# Side-chain changes in a minibinder against a DUF1173 family protein

The target was a DUF1173 family protein: MATTAYSQHYAREIDVEQLAWLLSGRQPIAAEQVPEIDSKWSEWIRSDVRCSSCGSTGALVVRSARARTTQKLIRQSHFRFVGQDGNDAHHPFCEFYGEDDGVLTQPDGLVNLGSEKSAETRLIRELVCKGIEQKLFDQSTIRAMRQWFFELKTSSRVRVTVTPEQIEWTRCLRRHSHYQRWTFHPAQAEMPGFDWAAAAKYQFTEEHLALFELLRETPVEPPHWRRAQELATKHKDQEVFDVSALRPHYDAALTLCGFVARNAGIKFSPINPDSYRWKGPPIPLLALCALALFVSRWDMNTAIATFAKLLTAPTPADLSLGNVIGLNPFHEYTPWRLVQLSTDIAARGFGGHDYPGQLATIEAKLREQYRLWKLQNP

The starting binder was: DDLSDEEYAENFKIVEKIIEKFQREAGSDFFNPDQVVKAAKEEGGIEDEDDIWYSIDIFVYLNR

A model of the two together, with the target as the first chain:
């Protein structure tokens, strides 16, 4: 959901309320009703207002909606981008491509203009405002970063060749990465109830250590695996962006998130201590860290110095500057990384169809080692 | 299909207890993940193996 967009005429990124006031010719009145946008502006908006990420035209204003009984905001005002055919005008690699109309959400670091949901979100919004007011970056810089990530995503393409079944196999194969190191010795088979099937699995892991080091990553929740399967189905035989182009930038941003959280009093843990879930950093923090790295030419020490300036800057005068909707360059990174991982596994010949046979072969070799050892050790 | 935070936490506590039991019996930090999955189904009442393996994943990560 694109709650902000770029106006060519006003040469800045704006939200729907800011656009309404600008087109009305009146100054914003605090806590007053935002002017309606006259329908006479519809054609002008369609041609002037562009997606801040992919640059597409065809903007439509969608007004906010509230539940009649609770007065809760159920749809924040935003821009839709619709082509002449009535379809989504965003580029397929745009972070806003394929989004549903108007349901209020914050799944990918979108800032809710009407309210702040957490102290962390409010702090990050204030830090963006500080950065703009202190001229460490401006909206033009934020737009340049979005364009740079968009160009990065479109510069290297791969074809989706894996199936949902191959992704499920990669998920199952990753289970071997939890097997501790264990080396078979025939004398162990003297133990009553020795588990030959388990021994074969440990031996399989020992024979493929490099593969299992590739699979040994951060915990991945079941919904991310399901989303990866959906993406592989939706984009079957299509060229998509190469997620490996994002990986160095994601890793740097995650590293900076950890540093900032430890030193700025932002409570962040990759695993939520109350639910034992892998949550990762708050998306607004991840996005701001990417911005700090971008303006620092991806130098970690310079980015840390930029954060120090943000933390010590005066209280911002204009909080609307911190509306950083669409800052998350890593939208769906984890699902796409799982698609890529599954592609790499399949390319190495680990398609799953011969796994029971491989285990049976290993078990037979271990049993033969025991038989020979037992002849020498009666 | 998606578990709540409370359900994830309960699953983890069940899996953690089972792993620690096997580690005590072994006298080390060793455990067999397949035995953990079996026990979590049969004694812990966790029906979905994918949820058990996720809790094992979290346990291994936290103890690195």

All structures and binding effects described here were computed, and experiments might show something different.

## P33W

The P33W variant's predicted affinity for the target was higher than that of the starting binder. Pro33, in the binder's second helix, had rested against target His178 and Tyr179. Tryptophan kept that packing and added a hydrogen bond to the backbone of His178, while its own backbone bonded to Tyr179.

The preceding binder loop also shifted, leaving target Gln180 to lie against Arg181 and Trp182. The gain therefore probably reflected both the local hydrogen bonds and the reseated loop. This design became the template, the best so far and the basis for further changes.

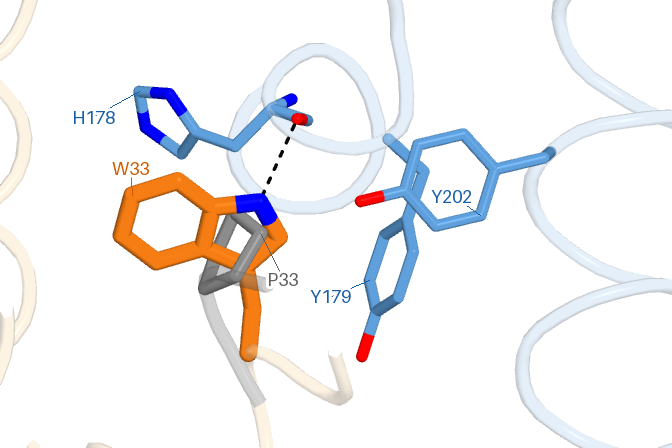
P33W, with the old side chain in gray, the new one in orange, and target His178, Tyr179 and Tyr202 in blue. These views use one predicted model apiece and draw its polar contacts as dashes; the text follows the consensus of the predictions, so the two can differ.

## Y8R

Y8R appeared to leave the binder about as potent as the template in predicted binding. In the first helix, Tyr8 had touched target Glu221 and Arg277. Arginine kept only the contact with Arg277, putting like charges close together. The position seemed tolerant of this, but the template retained tyrosine.

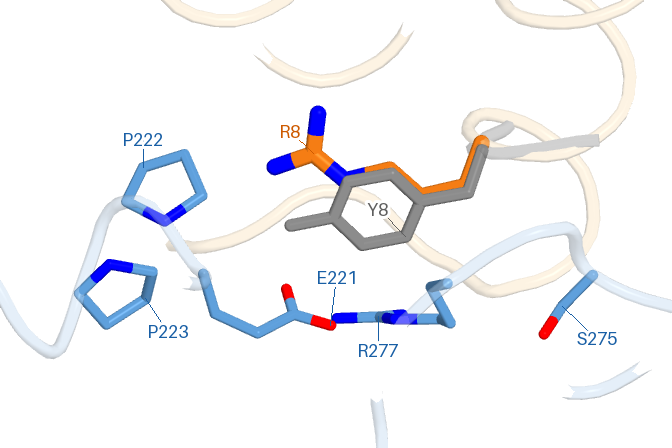
Y8R beside target Glu221, Pro222, Pro223, Ser275 and Arg277.

## E47D

The E47D variant was predicted to bind the target about as well as the template. Neither glutamate nor the shorter aspartate made any persistent target contact from this binder loop, so there was presumably little to gain or lose. Glu47 stayed.

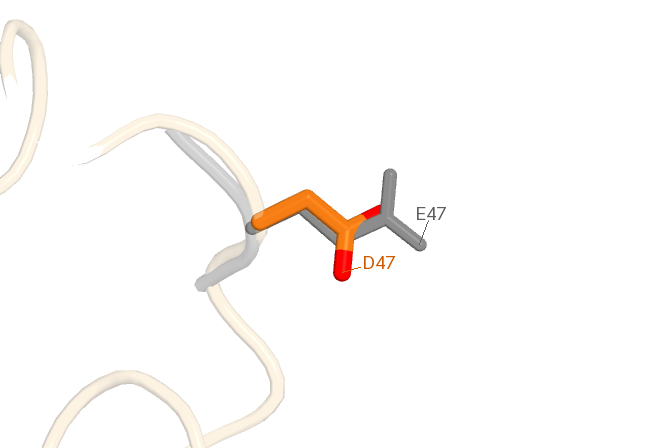
E47D, with no target residue near enough to be drawn.

## D57Q

Adding D57Q to the template made computed binding far weaker. Asp57, in the binder's third helix, had hydrogen-bonded to target His178 and lain against Pro219. Glutamine still reached the proline but lost the bond to histidine.

The change also removed a negative charge near target Arg174, which had formed a salt bridge with this aspartate in the starting complex. A short, charged hydrogen-bond acceptor probably suited this basic patch better than a longer, neutral amide. The change was discarded.

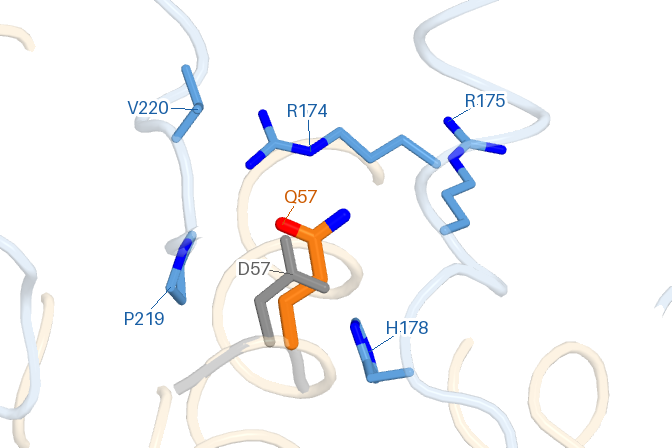
D57Q among target Arg174, Arg175, His178, Pro219 and Val220.

## D34N

D34N yielded a binder expected to grip the target about as firmly as the template did. In the second helix, the side chain of Asp34 had formed a hydrogen bond with target Tyr179 and a salt bridge with Lys201. Asparagine gave these up and kept the backbone bond to Tyr179.

Either the side-chain interactions were worth little, or new salt bridges made up for them, from binder Asp2 to target Arg226 and from binder Asp29 to target Arg181. The template kept Asp34.

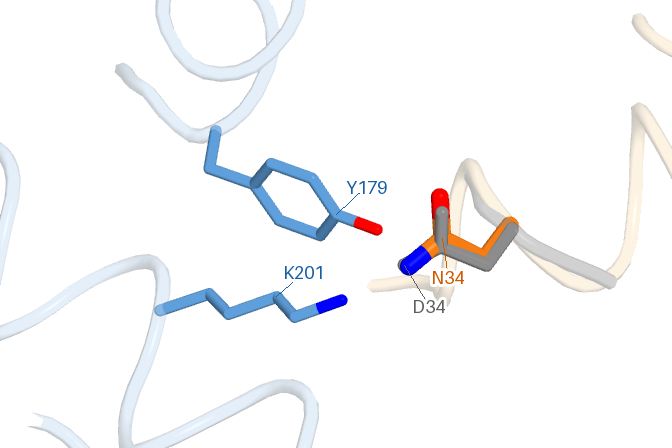
D34N next to target Tyr179 and Lys201.

## Y61F

When Y61F was introduced into the template, predicted binding held roughly steady. With or without its hydroxyl, this third-helix ring nestled against target Pro219, Ile271 and Trp278, suggesting that the nonpolar patch had little use for the polar group. The change was not carried forward.

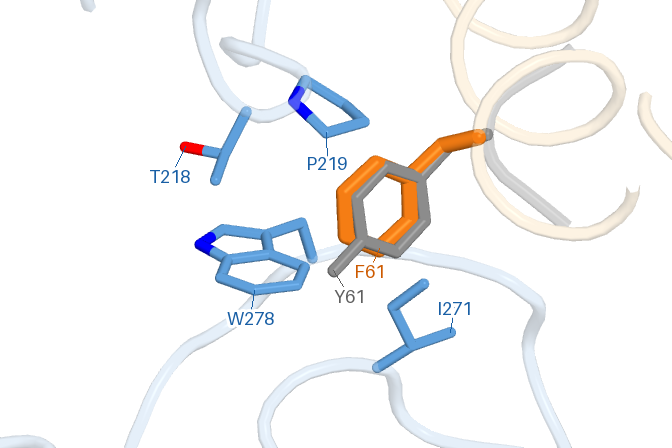
Y61F with target Thr218, Pro219, Ile271 and Trp278.

## D2K

The D2K variant's modelled affinity seemed much the same as the template's. Near the binder's N terminus, Asp2 had touched target Pro223 and paired with Arg277, but it had also sat close to the negatively charged Glu221. Lysine made no lasting contact at all. Losing attraction and repulsion together may have evened out, or this terminal loop may simply have contributed little. Asp2 remained.

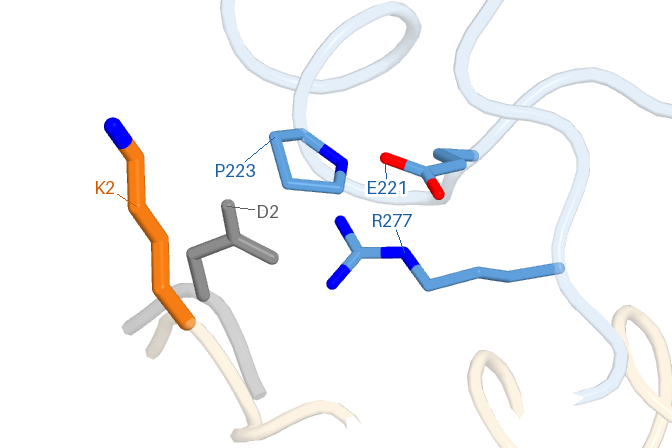
D2K with target Glu221, Pro223 and Arg277.

## D29E

D29E rendered the binder more potent than the template at binding the target, according to the prediction. In the loop before the second helix, glutamate did what aspartate had done, leaning on target Arg181 and bonding through its backbone to Tyr202. Elsewhere, binder Asp2 lost its charge interactions with target Glu221 and Arg277.

These contacts did not explain the gain, although the longer side chain may have placed its charge more comfortably beside target Arg181. The design carrying P33W+D29E became the template.

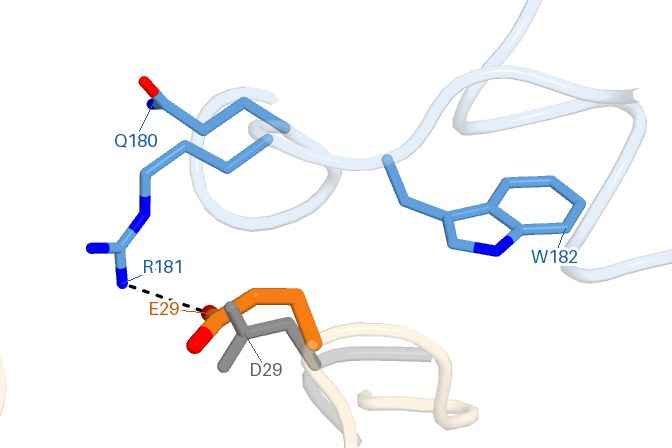
D29E alongside target Gln180, Arg181 and Trp182.

## A9Q

The A9Q variant was computed to bind about as well as the new template. In the first helix, Ala9 had sat against target Ser275, with a hydrogen bond joining their backbones. Glutamine exchanged this for packing against target Tyr276. Binder Asp5 likewise moved over to Tyr276, losing its salt bridge to target Lys279. The larger side chain apparently traded one workable arrangement for another, and alanine was retained.

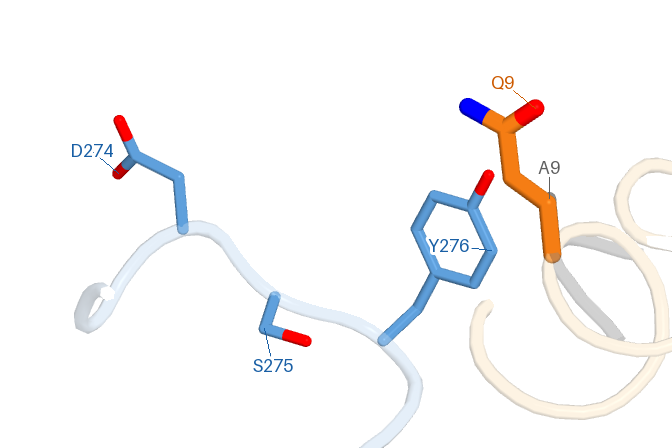
A9Q near target Asp274, Ser275 and Tyr276.

## W33P

Adding W33P to the template made predicted binding far weaker. The restored proline still touched target His178 and Tyr179, but the hydrogen bonds to them disappeared, consistent with proline having neither a backbone NH nor a side-chain donor.

The adjacent binder loop returned to target Gln180. Binder Glu29 let go of target Arg181 and Tyr202, and binder Phe30 came off target Phe194. This reversal supported the idea that Trp33 helped position the loop as well as making contacts of its own. Tryptophan stayed.

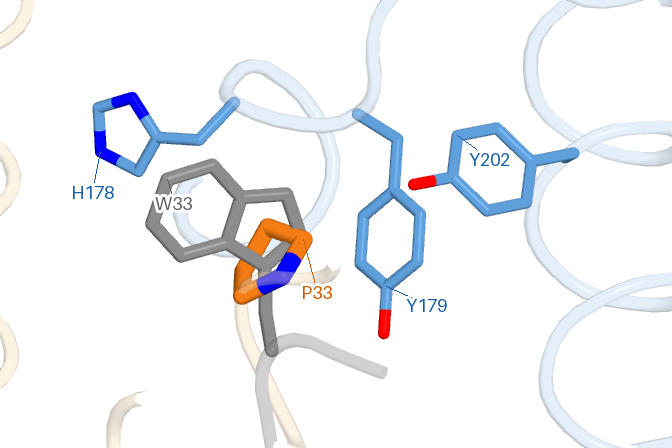
W33P with target His178, Tyr179 and Tyr202.

## D5Y

D5Y yielded a binder predicted to grip the target less firmly than the template did. Asp5, in the first helix, had touched target Ser275 and formed salt bridges with Arg277 and Lys279. Tyrosine instead spread across target Ile271, Ser275, Trp278 and Lys279 and hydrogen-bonded to the backbone of Gly280.

Its neighbours rearranged too: binder Tyr8 moved from target Arg277 to Glu221 and Pro222, and binder Ala9 lost its hold on target Ser275. The added packing apparently could not repay the lost charge pairing and backbone bond, so Asp5 was kept.

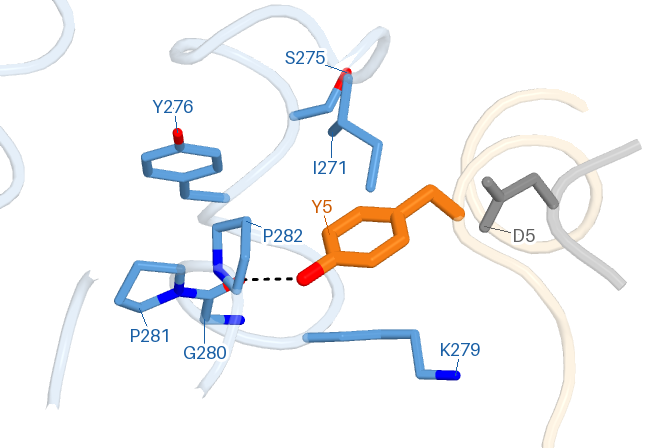
D5Y among target residues including Ile271, Ser275, Tyr276, Lys279 and Gly280.

## F12Y

When F12Y was introduced into the template, modelled binding was essentially unchanged. Either ring at this first-helix position lay against target Tyr276, and the added hydroxyl found no partner on the target. The template kept Phe12.

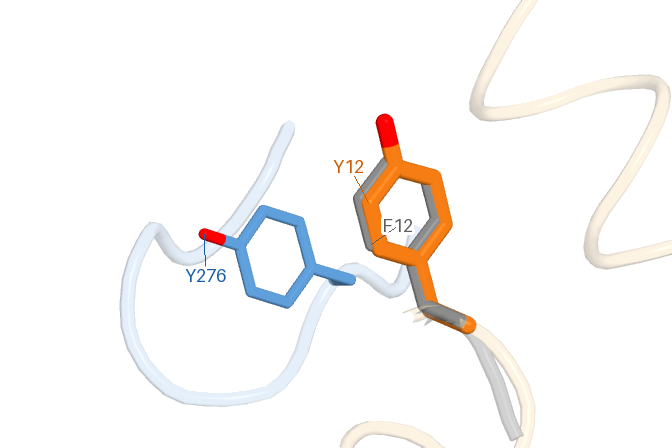
F12Y beside target Tyr276.

## W53F

The W53F variant's predicted affinity was far lower than the template's. From the third helix, Trp53 had spanned target Arg175 and His178, whereas the smaller phenylalanine reached only the arginine. Farther away, binder Glu29 lost contact with target Arg181 and Tyr202, as did binder Phe30 with target Phe194. The full breadth of the indole was probably needed to cover the histidine, and may have helped keep that loop seated. The change was rejected.

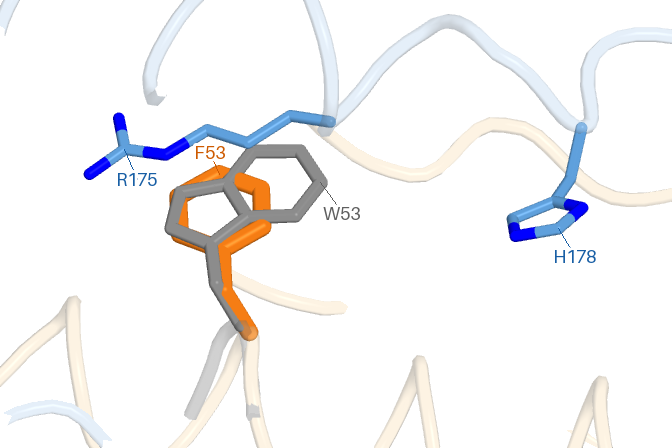
W53F with target Arg175 and His178.

## P33W+D29E and what the target wants

The best design carried P33W+D29E. It was predicted to bind far better than the starting binder, and its interface was modelled with confidence.

Its sequence was: DDLSDEEYAENFKIVEKIIEKFQREAGSEFFNWDQVVKAAKEEGGIEDEDDIWYSIDIFVYLNR

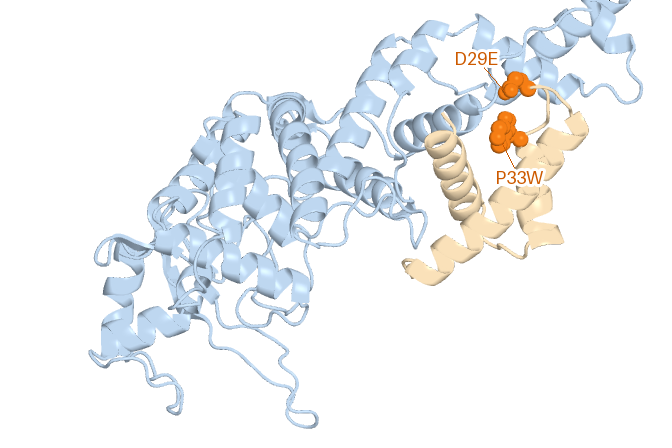
The final complex, with the target in pale blue, the binder in pale orange and the P33W+D29E side chains as orange spheres.

Above all, the predictions favored a binder that surrounded target His178, with tryptophan at position 33 to pack and hydrogen-bond, tryptophan at 53 to reach across from target Arg175, and aspartate at 57 to bond to the histidine. Every large predicted loss involved giving up an interaction with that residue. In the nearby binder loop, glutamate was preferred to aspartate at 29, while Phe30, which was never varied, lay among target Trp182, Phe194 and Tyr202.

At the other side of the site, the predictions favored aspartate at binder position 5, facing target Arg277 and Lys279. Binder Tyr54, Ile58 and Leu62 covered the surface around target Pro219, Ile271 and Tyr276, though their importance was not tested. Either phenylalanine or tyrosine served at binder positions 12 and 61, and positions 2, 8, 9, 34 and 47 tolerated the changes tried. The predictions argued against proline at 33, a smaller ring at 53, a neutral amide at 57, and trading the charge at 5 for aromatic bulk.